# Substitutions in an antibody Fv against Rubinisphaera brasiliensis thioredoxin

The site on this thioredoxin, a small redox protein from Rubinisphaera brasiliensis, posed a mixed chemical problem. An exposed tryptophan, prolines and methionines offered nonpolar surface, but among them lay charged side chains and backbone groups that are costly to bury without a partner.

Target sequence: MAVKHANDSTFSQAVLQSNVPVLVDFHADWCPPCRMMDSTVNEIADELGPNADVVKVNVDDAQETAASYGIRSIPTFAVVHNGQVQTQLTGVVPKDQLLTELQRFTTM

Starting Fv: VH: QVQLQQPGAEVVKPGASVRLSCKASGYIFAGYGMNWVKQRPGQGLEWIGNIYPALDKVNHNEKFKSKATLTADTSSSTAYMQLSSLTSDDSAVYYCARASYYGEARVYWGQGTTLTVSS VL: DVQMTQSPASLSVSVGETVTITCRASENIKKILAWYQQKQGKSPQLLVYAASRLGAGVPSRFSGSGSGTQYSLKINSLQSEDFGSYYCQHYYKTPYTFGSGTKLEIK

This is the structural model for those sequences.
């Protein structure tokens, strides 16, 4: 599946109302470690296909969402399932750790 | 509280190698890049490179690729820079630094290690 | 590599004056630029990131601006503690090069 994008107006539909677990990548274009994670999140989306969504949220376009999730540094990854945050990981995170956190919910 | 601790000084002979350390505390060490910066006496700042331990990723300034080797030990939260084939041009202060992006944005710096290459 | 041309190399100014320091990048760096202050014998300190955003705890008399290849740091109503050296740095793509620096001296 292709990586999706959300902002303050689309976040609820893309993430909170999703029928599958969602990996949320809070990022900005000016953030070098955020850009380093791009291939990782693309690979996760490809590997999990329709069983999960990957949604990028640019903090410059989603300031209310970032504030409500207490985002204090980027990149930050969140796993959301049934509208609830299950885990939140700050900094760069290796692919297998993100997969492990997300896959706990892919059979649901 | 984020802290980066570096030894204050090192004196070495030309032709030798040295390994400079940067011990980190107060954050998840592996999740952030550790940058190294050189400053010769009375001169400006030069970016040497960085390491992202969680990704096992090193980015080099080409100028320093053969001079500096960047490593990290996540069990001790310590980043290392080995400088080889030392000359007087390598005499400088070497800083480690970690950037924080968004929110309370800041860059955390070590105090710097003053390296003197002297016969 | 992206080259950073910083000017002026030095300034001698009085407390209360307004100072502007500039950096030009050899290519579009899309506002991915920081400014640092360094006082003698100390580590550098972040002033501005993303071209125009103040670092944590930085006084509002500092401001950054610019886009594309042209960037500026402005210090309004200079204070005696603002003496020191100033550096721009892009972090758009590796290597993350610094400008050559500006030494700010108080008359």
């Amino acid at each position: 599946m292709a990586v999706k994008h959300a902002n303050d107006s689309t976040f609820s539909q893309a993430v909170l109302q999703s029928n599958v677990p969602v990996l949320v990548d809070f990022h900005a274009d000016w953030c070098p470690p955020c850009r380093m994670m791009d291939s990782t999140v693309n690979e996760i989306a490809d590997e999990l296909g329709p069983n999960a969504d990957v949604v990028k949220v640019n903090v410059d376009d989603a300031q209310e969402t970032a504030a409500s999730y207490g985002i204090r540094s980027i990149p930050t990854f969140a796993v959301v399932h049934n509208g609830q945050v299950q885990t939140q990981l700050t900094g760069v995170v290796p692919k297998d750790q993100l997969l492990t956190e997300l896959q706990r919910f892919t059979t649901m | 509280q984020v802290q980066l601790q570096q030894p204050g000084a090192e004196v070495v002979k030309p032709g030798a190698s040295v390994r400079l350390s940067c011990k980190a505390s107060g954050y998840i060490f592996a999740g952030y890049g550790m940058n190294w910066v050189k400053q010769r006496p009375g001169q400006g700042l030069e970016w040497i490179g960085n390491i992202y331990p969680a990704l096992d990723k090193v980015n080099h300034n080409e100028k320093f690729k053969s001079k500096a080797t960047l490593t990290a030990d996540t069990s001790s939260s310590t980043a290392y820079m080995q400088l080889s084939s030392l000359t007087s041009d390598d005499s400088a202060v070497y800083y480690c630094a970690r950037a924080s992006y968004y929110g309370e944005a800041r860059v955390y710096w070590g105090q710097g290690t003053t390296l003197t290459v002297s016969s | 590599d992206v080259q950073m041309t910083q000017s002026p190399a030095s300034l001698s100014v009085s407390v209360g004056e307004t100072v502007t320091i500039t950096c030009r990048a050899s290519e579009n760096i899309k506002k991915i630029l920081a400014w640092y202050q360094q006082k003698q014998g100390k580590s550098p300190q972040l002033l501005v990131y993303a071209a125009s955003r103040l670092g944590a705890g930085v006084p509002s008399r500092f401001s950054g601006s610019g886009s594309g290849t042209q960037y500026s740091l402005k210090i309004n109503s200079l204070q005696s503690e603002d003496f020191g050296s100033y550096y721009c740095q892009h972090y758009y793509k590796t290597p993350y090069t610094f400008g050559s620096g500006t030494k700010l001296e108080i008359k």

All structures were modelled, and every verdict on binding was a prediction drawn from them, not a measurement. Numbering is sequential along each chain, and residues without a heavy-chain or light-chain label belong to the target. Each variant was compared with the parent sequence, the best design up to that point.

## Heavy-chain leucine 55 to methionine and lysine 57 to tyrosine

Both substitutions fell in CDR-H2, where heavy-chain Leu55 lay against the target's Met37 and Val92, and heavy-chain Lys57 against Met36. The variant scored far below the parent sequence and had no reliable binding pose. A longer chain and a new ring may have crowded the methionines, though neither could be blamed alone.

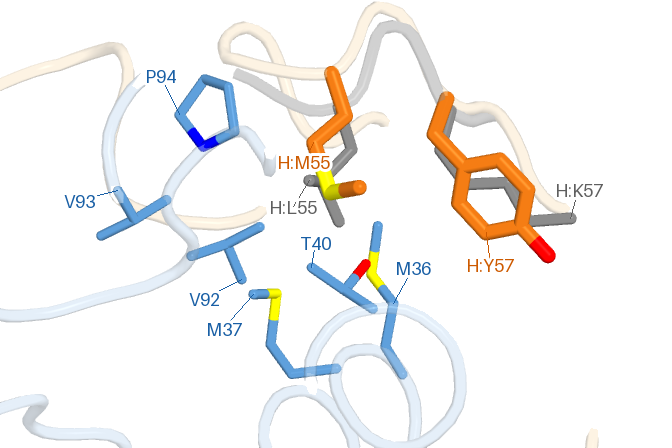
Heavy-chain leucine 55 to methionine and lysine 57 to tyrosine near Met36, Met37 and Val92, with old side chains gray, new ones orange and target residues blue. Only one of the repeated predictions is pictured each time, with dashes for its possible hydrogen bonds; the description keeps to bonds found in a majority of the models.

## Heavy-chain tyrosine 52 to methionine and light-chain tyrosine 49 to histidine

Heavy-chain Tyr52 covered Pro33, Met36 and Val92, while light-chain Tyr49, a framework residue, leaned on Trp30. In silico, this pair underperformed badly. No convincing complex emerged, perhaps because a flexible chain and a smaller, more polar ring covered these nonpolar surfaces poorly.

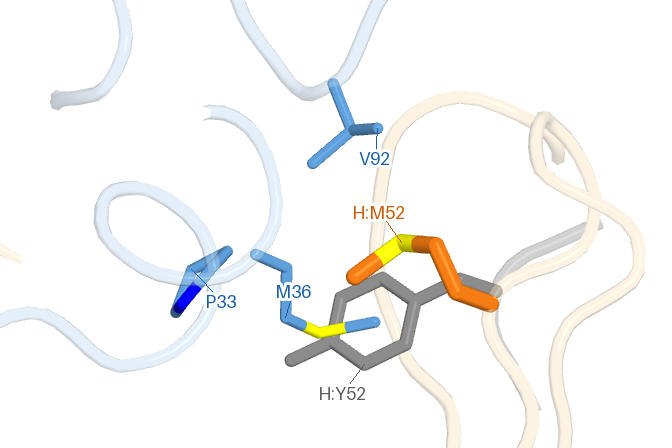
Heavy-chain tyrosine 52 to methionine beside Pro33, Met36 and Val92.

## Heavy-chain alanine 30 to valine and tyrosine 101 to arginine, light-chain arginine 53 to asparagine

Heavy-chain Ala30 grazed Val92. Heavy-chain Tyr101, in CDR-H3, contacted Trp30, Pro32, Pro33 and Ile74, with a backbone hydrogen bond to the last. Light-chain Arg53 rested on Trp30 and formed a salt bridge with Asp60. The variant scored far lower, and its placement was uncertain. Charge on a nonpolar patch and removal of the salt bridge were both plausible costs.

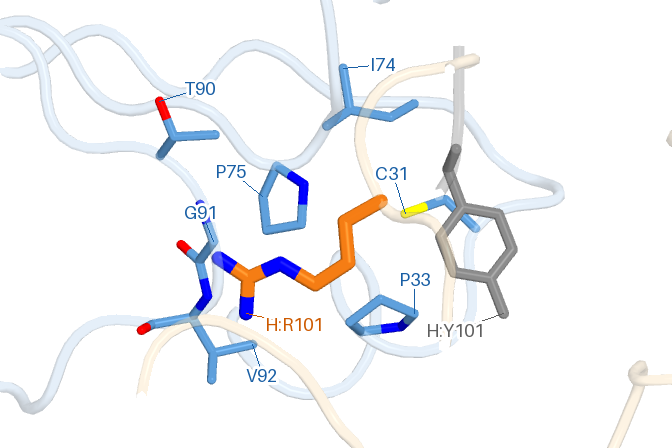
Heavy-chain tyrosine 101 to arginine, overlaid on the parent's pose near Cys31, Pro33 and Ile74.

## Heavy-chain tyrosine 52 to asparagine and light-chain arginine 53 to asparagine

Two small amides replaced the ring over Pro33, Met36 and Val92 and the arginine reaching Trp30 and Asp60. The result fell far below the parent sequence, without a dependable pose. This second loss involving heavy-chain Tyr52 suggested that its broad face mattered, although the other substitution could have contributed.

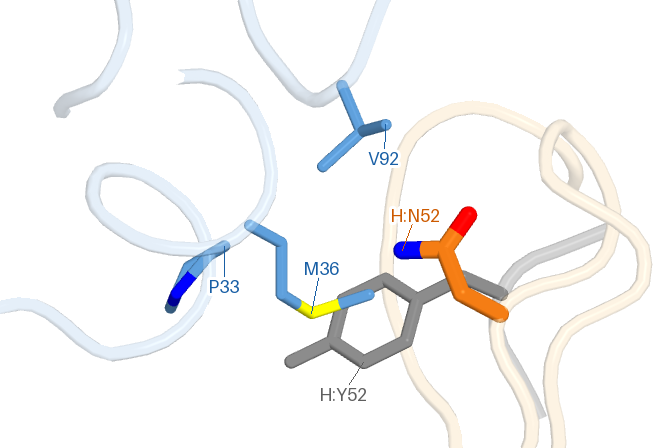
Heavy-chain tyrosine 52 to asparagine, with Pro33, Met36 and Val92.

## Heavy-chain leucine 55 to tryptophan and asparagine 59 to glutamine

Heavy-chain Leu55 met Met37 and Val92, and heavy-chain Asn59 only brushed Met36. Enlarging both gave a variant that underperformed by a wide margin in silico. The model could not place it with confidence; the bulky indole may have fitted poorly where leucine had sat.

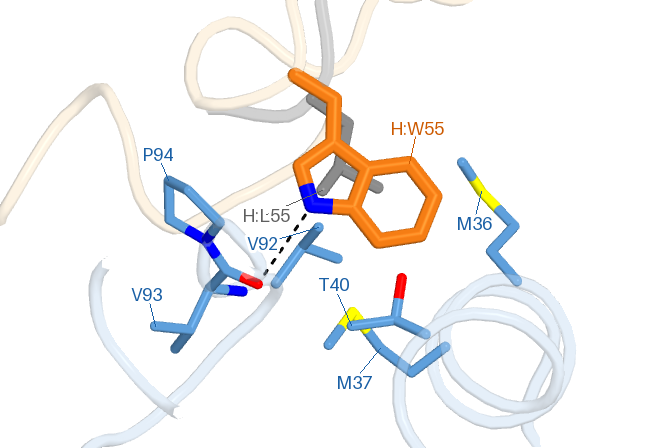
Heavy-chain leucine 55 to tryptophan near Met36, Met37, Val92 and Pro94.

## Heavy-chain tyrosine 32 to phenylalanine and light-chain arginine 53 to proline

Heavy-chain Tyr32, in CDR-H1, lay over Gly91, and light-chain Arg53 engaged Trp30 and Asp60. This variant scored above the parent sequence and replaced it.

Heavy-chain Phe32 reached Ser73 and Thr90 as well as Gly91, whereas light-chain Pro53 made no lasting contact. Heavy-chain Tyr102 gained Arg72, and heavy-chain Tyr101 lost its backbone bond to Ile74. Broader packing may have outweighed the losses; the salt bridge was dispensable in this combination.

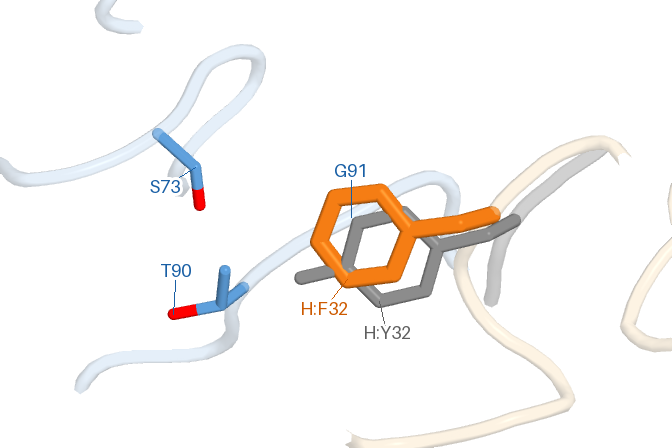
Heavy-chain tyrosine 32 to phenylalanine beside Ser73, Thr90 and Gly91.

## Heavy-chain tyrosine 102 to glutamine and light-chain tyrosine 96 to alanine

Heavy-chain Tyr102 sat against Val59, Ala66 and the loop from Ile71 to Ile74, while light-chain Tyr96 just reached Pro32. Removing both rings left the variant scoring far below its parent, with no trustworthy pose. The heavy-chain ring was the likelier loss, since glutamine offers little to valine and isoleucine.

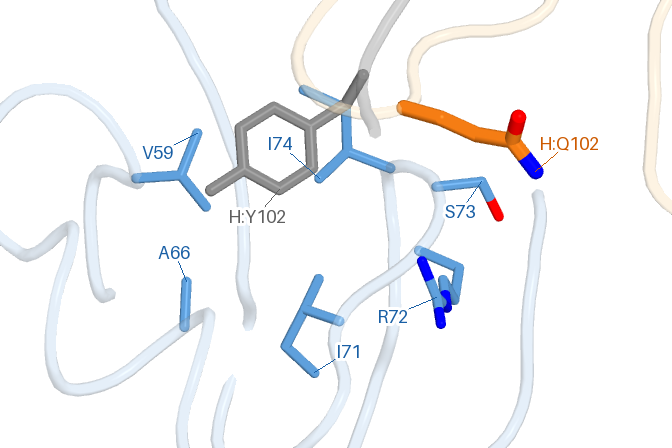
Heavy-chain tyrosine 102 to glutamine among Val59, Ala66, Ile71 and Ile74.

## Heavy-chain glycine 33 to alanine and glycine 103 to lysine, light-chain proline 53 to arginine

Heavy-chain Gly103 skimmed Arg72; heavy-chain Gly33 and light-chain Pro53 had no persistent contacts. The combination outperformed the parent sequence in silico, and all three substitutions were kept.

Heavy-chain Lys103 lay along Arg72 and hydrogen-bonded to it backbone to backbone. Light-chain Arg53 recovered Trp30 and Asp60, while heavy-chain Ala33 stayed out of contact. Elsewhere, heavy-chain Tyr101 regained its Ile74 bond, heavy-chain Ala54 met Pro94, and heavy-chain Phe32 left Ser73. Replacing flexible glycines may have steadied the loops, but no substitution was isolated.

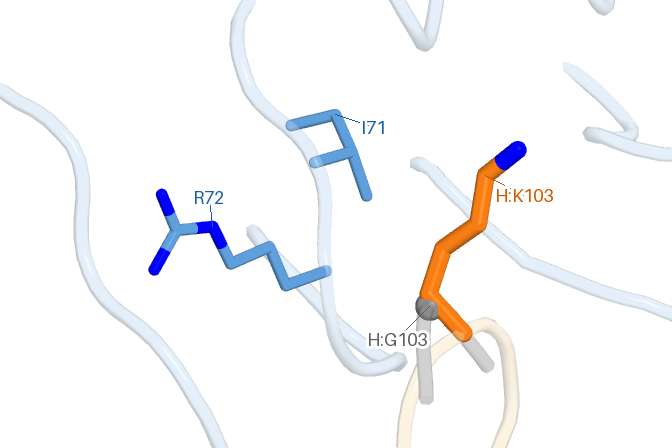
Heavy-chain glycine 103 to lysine next to Ile71 and Arg72.

## Heavy-chain lysine 103 to glutamate and light-chain isoleucine 32 to alanine

Heavy-chain Lys103 held Arg72 through packing and a backbone bond, and light-chain Ile32 touched Trp30. The variant scored far worse. Both new residues kept those contacts, which therefore did not explain the drop. Glutamate formed no salt bridge with Arg72, and alanine may have covered the indole less fully.

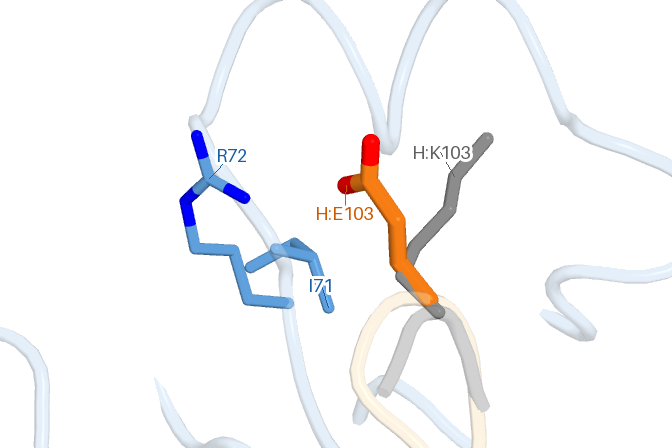
Heavy-chain lysine 103 to glutamate, with Ile71 and Arg72.

## Heavy-chain lysine 57 to glycine, tyrosine 101 to threonine and tyrosine 102 to lysine

Heavy-chain Lys57 contacted Met36. Heavy-chain Tyr101 spanned Trp30 to Pro33 and bonded to Ile74, and heavy-chain Tyr102 met Val59 and Ile71 to Ile74. A steep fall below the parent sequence followed, and no pose was credible. The variant probably gave up too much nonpolar surface while bringing a charge toward hydrophobic residues.

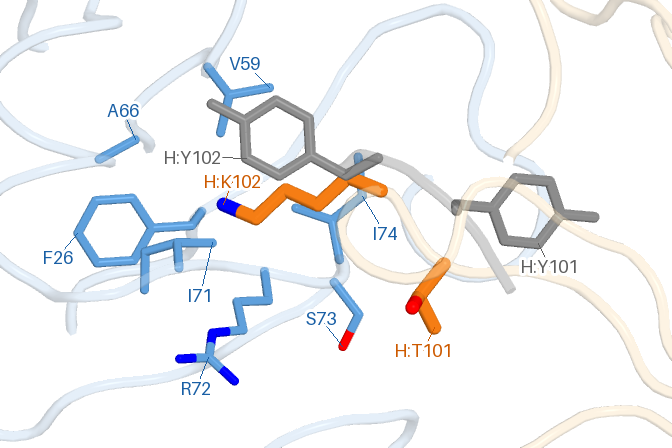
Heavy-chain tyrosine 101 to threonine and tyrosine 102 to lysine, overlaid on the parent's pose near Val59, Ile71 and Ile74.

## Heavy-chain tyrosine 101 to glutamate and tyrosine 102 to asparagine

These adjacent rings covered Trp30 to Pro33, Val59 and the Ile71 to Ile74 loop. Their polar replacements underperformed severely in silico and yielded no well-defined complex. A carboxylate and an amide would presumably shed water here with little compensation.

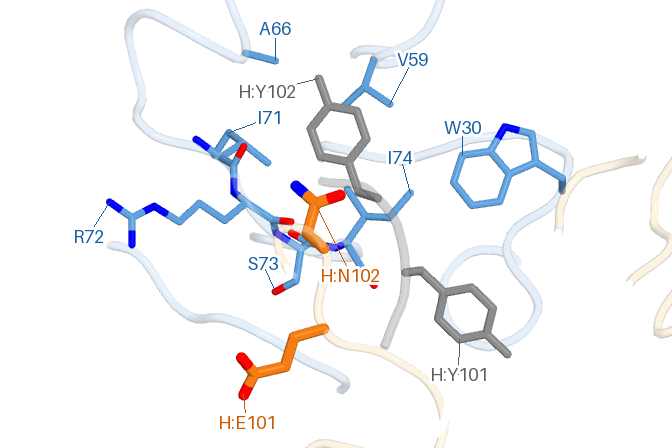
Heavy-chain tyrosine 101 to glutamate and tyrosine 102 to asparagine, overlaid on the parent's pose near Trp30, Val59 and Ile74.

## Heavy-chain leucine 55 to tyrosine and serine 100 to aspartate, light-chain isoleucine 32 to alanine

Heavy-chain Leu55 now rested on Met36 and Val92, heavy-chain Ser100 grazed Ser73, and light-chain Ile32 met Trp30. The variant scored far below the parent sequence.

Yet heavy-chain Tyr55 added packing with Met37, Val93 and Pro94, and hydrogen bonds to Thr40 and the backbones of Val93 and Lys95. Heavy-chain Asp100 bonded to Ser73. Light-chain Ala32 still touched Trp30, which lost light-chain Arg53 but gained light-chain Tyr91. These richer contacts did not explain the result, though light-chain Ala32 had now appeared in two large losses.

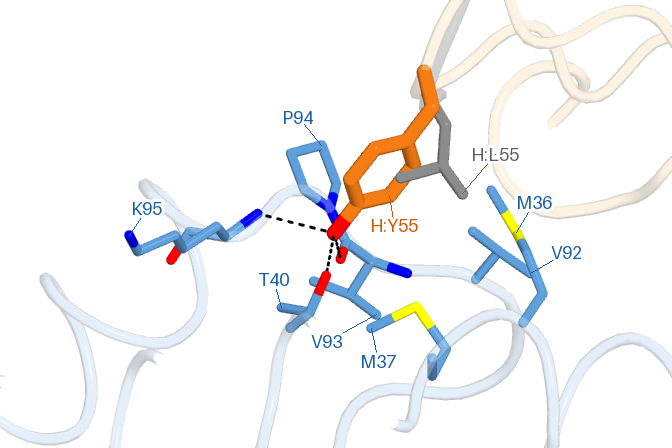
Heavy-chain leucine 55 to tyrosine among Met36, Met37, Thr40, Val93 and Lys95.

## Heavy-chain alanine 54 to methionine and tyrosine 102 to glutamine

Heavy-chain Ala54 touched Pro94, and heavy-chain Tyr102 lay against Val59 and Ile71 to Ile74. In silico the variant greatly underperformed, with its pose unresolved. Glutamine had now fared poorly with two different partners, pointing toward the missing ring, although methionine might also have crowded Pro94.

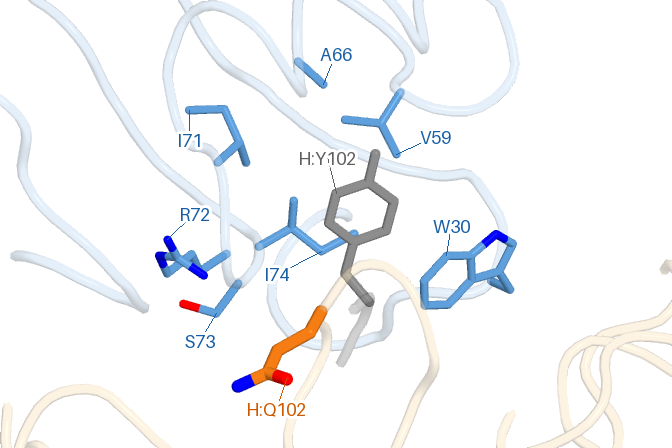
Heavy-chain tyrosine 102 to glutamine near Trp30, Val59, Ile71 and Ile74.

## Heavy-chain serine 100 to alanine and tyrosine 101 to alanine

Heavy-chain Ser100 made slight contact with Ser73, while heavy-chain Tyr101 covered Trp30 to Pro33 and bonded to Ile74. The variant scored about level with the parent sequence, which was retained.

Heavy-chain Ala100 made no steady contact, and heavy-chain Ala101 kept only Trp30. Other residues may have compensated: heavy-chain Tyr102 gained Trp30, light-chain Ile32 gained Pro32, and heavy-chain Leu55 gained Pro94. Earlier losses involving heavy-chain position 101 thus probably reflected the incoming polar residues or accompanying substitutions more than the absent ring.

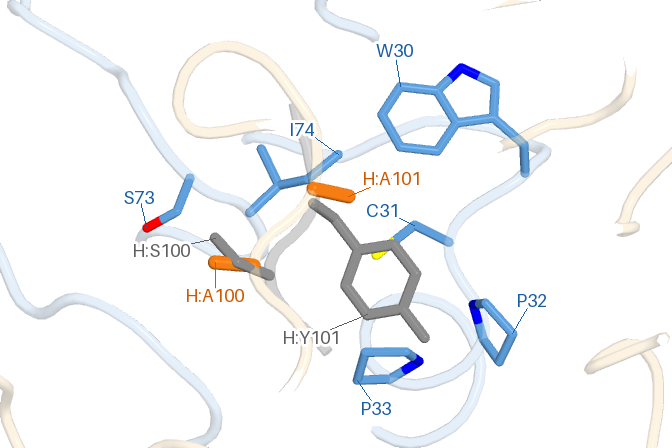
Heavy-chain serine 100 to alanine and tyrosine 101 to alanine beside Trp30, Pro32, Pro33 and Ser73.

## Heavy-chain leucine 55 to tyrosine and light-chain tyrosine 92 to phenylalanine

Heavy-chain Leu55 contacted Met36 and Val92, and light-chain Tyr92 hydrogen-bonded to Arg35 through its backbone. This pair scored below the parent sequence. Light-chain Phe92 kept the bond, and heavy-chain Tyr55 again spread toward Pro94, bonding to Thr40, Val93 and Lys95. The contacts left the decline unexplained, but tyrosine's wider reach had twice come without a net gain.

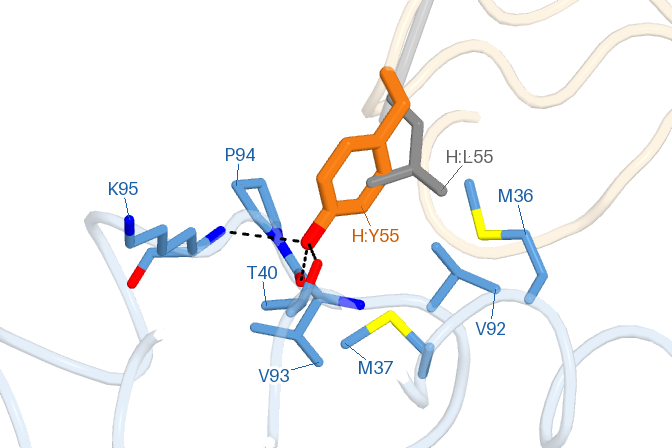
Heavy-chain leucine 55 to tyrosine, with Thr40, Val92, Val93, Pro94 and Lys95.

## Heavy-chain leucine 55 to isoleucine, tyrosine 101 to phenylalanine and tyrosine 102 to histidine

The original residues covered, respectively, Met36 and Val92, Trp30 to Pro33, and Val59 with the Ile74 loop. Conservative as the substitutions looked, the variant scored far lower and lacked a reliable pose. Since heavy-chain position 101 had tolerated alanine, the smaller, polar histidine or isoleucine's altered branching seemed the likelier cause.

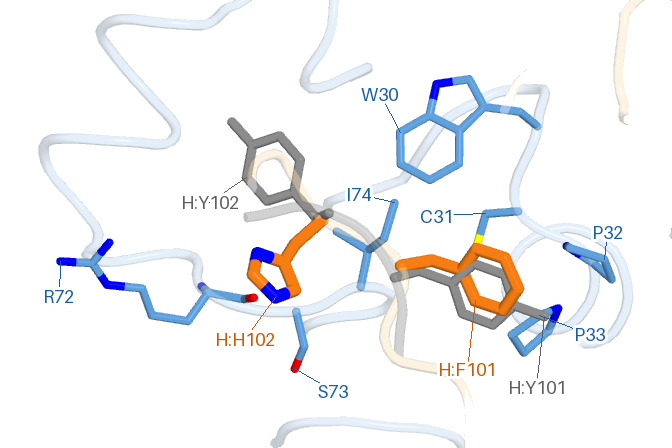
Heavy-chain tyrosine 101 to phenylalanine and tyrosine 102 to histidine near Trp30, Pro32, Pro33 and Ile74.

## Heavy-chain phenylalanine 32 to tyrosine and serine 100 to aspartate

Heavy-chain Phe32 lay on Gly91, and heavy-chain Ser100 brushed Ser73. The variant outperformed the parent sequence in silico and took its place. Heavy-chain Tyr32 kept Gly91, while heavy-chain Asp100 had no consistent target contact, so direct contacts did not account for the gain. Aspartate may have influenced the shape or charge of CDR-H3, but it was never tested alone.

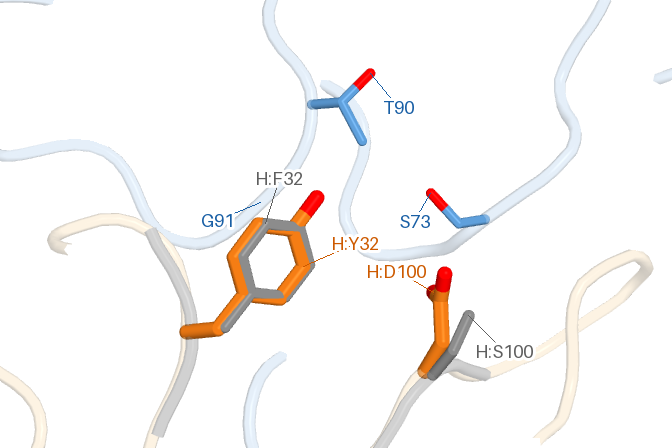
Heavy-chain phenylalanine 32 to tyrosine and serine 100 to aspartate near Ser73, Thr90 and Gly91.

## The resulting design

That variant was the best overall, scoring far above the starting Fv with a confidently modelled interface. It differed by three heavy-chain substitutions: glycine 33 to alanine, serine 100 to aspartate and glycine 103 to lysine. Heavy-chain Tyr32 and light-chain Arg53 had both been restored.

Final Fv: VH: QVQLQQPGAEVVKPGASVRLSCKASGYIFAGYAMNWVKQRPGQGLEWIGNIYPALDKVNHNEKFKSKATLTADTSSSTAYMQLSSLTSDDSAVYYCARADYYKEARVYWGQGTTLTVSS VL: DVQMTQSPASLSVSVGETVTITCRASENIKKILAWYQQKQGKSPQLLVYAASRLGAGVPSRFSGSGSGTQYSLKINSLQSEDFGSYYCQHYYKTPYTFGSGTKLEIK

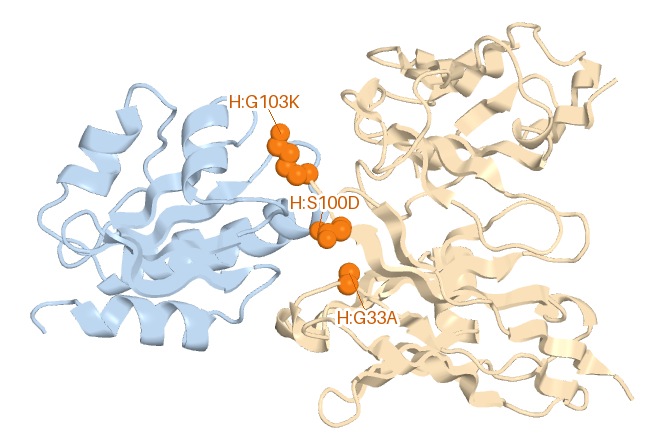
The final complex, with the target pale blue, the binder pale orange and side chains that differ from the start as orange spheres.

## What the target asked of a binder

The predictions favored nonpolar cover bordered by backbone hydrogen bonds. Heavy-chain Tyr102 supplied a large ring against Val59, Ile71 and Ile74, and heavy-chain Tyr52 another over Pro33, Met36 and Val92. Every variant replacing either scored far lower, though always with other substitutions present. Heavy-chain Leu55 suited the methionines, and light-chain Ile32, Tyr49, Ala50 and Arg53 surrounded Trp30. Heavy-chain position 101 accepted tyrosine or, alongside a second alanine, alanine.

In the final model, heavy-chain Gly31, Tyr101, Lys103 and Glu104 paired with the backbones of Val92, Ile74 and Arg72, while the backbones of light-chain Tyr91 and Tyr92 bonded to Arg35. Salt bridges joined heavy-chain Glu104 to Arg72 and light-chain Arg53 to Asp60, though the latter was not essential.

The predictions argued against polar or charged replacements for the CDR-H3 tyrosines, larger or differently branched residues at heavy-chain position 55, and trimming light-chain Ile32. They favored keeping that nonpolar core and varying lightly engaged loop positions beside it, without assuming that more contacts meant stronger predicted binding.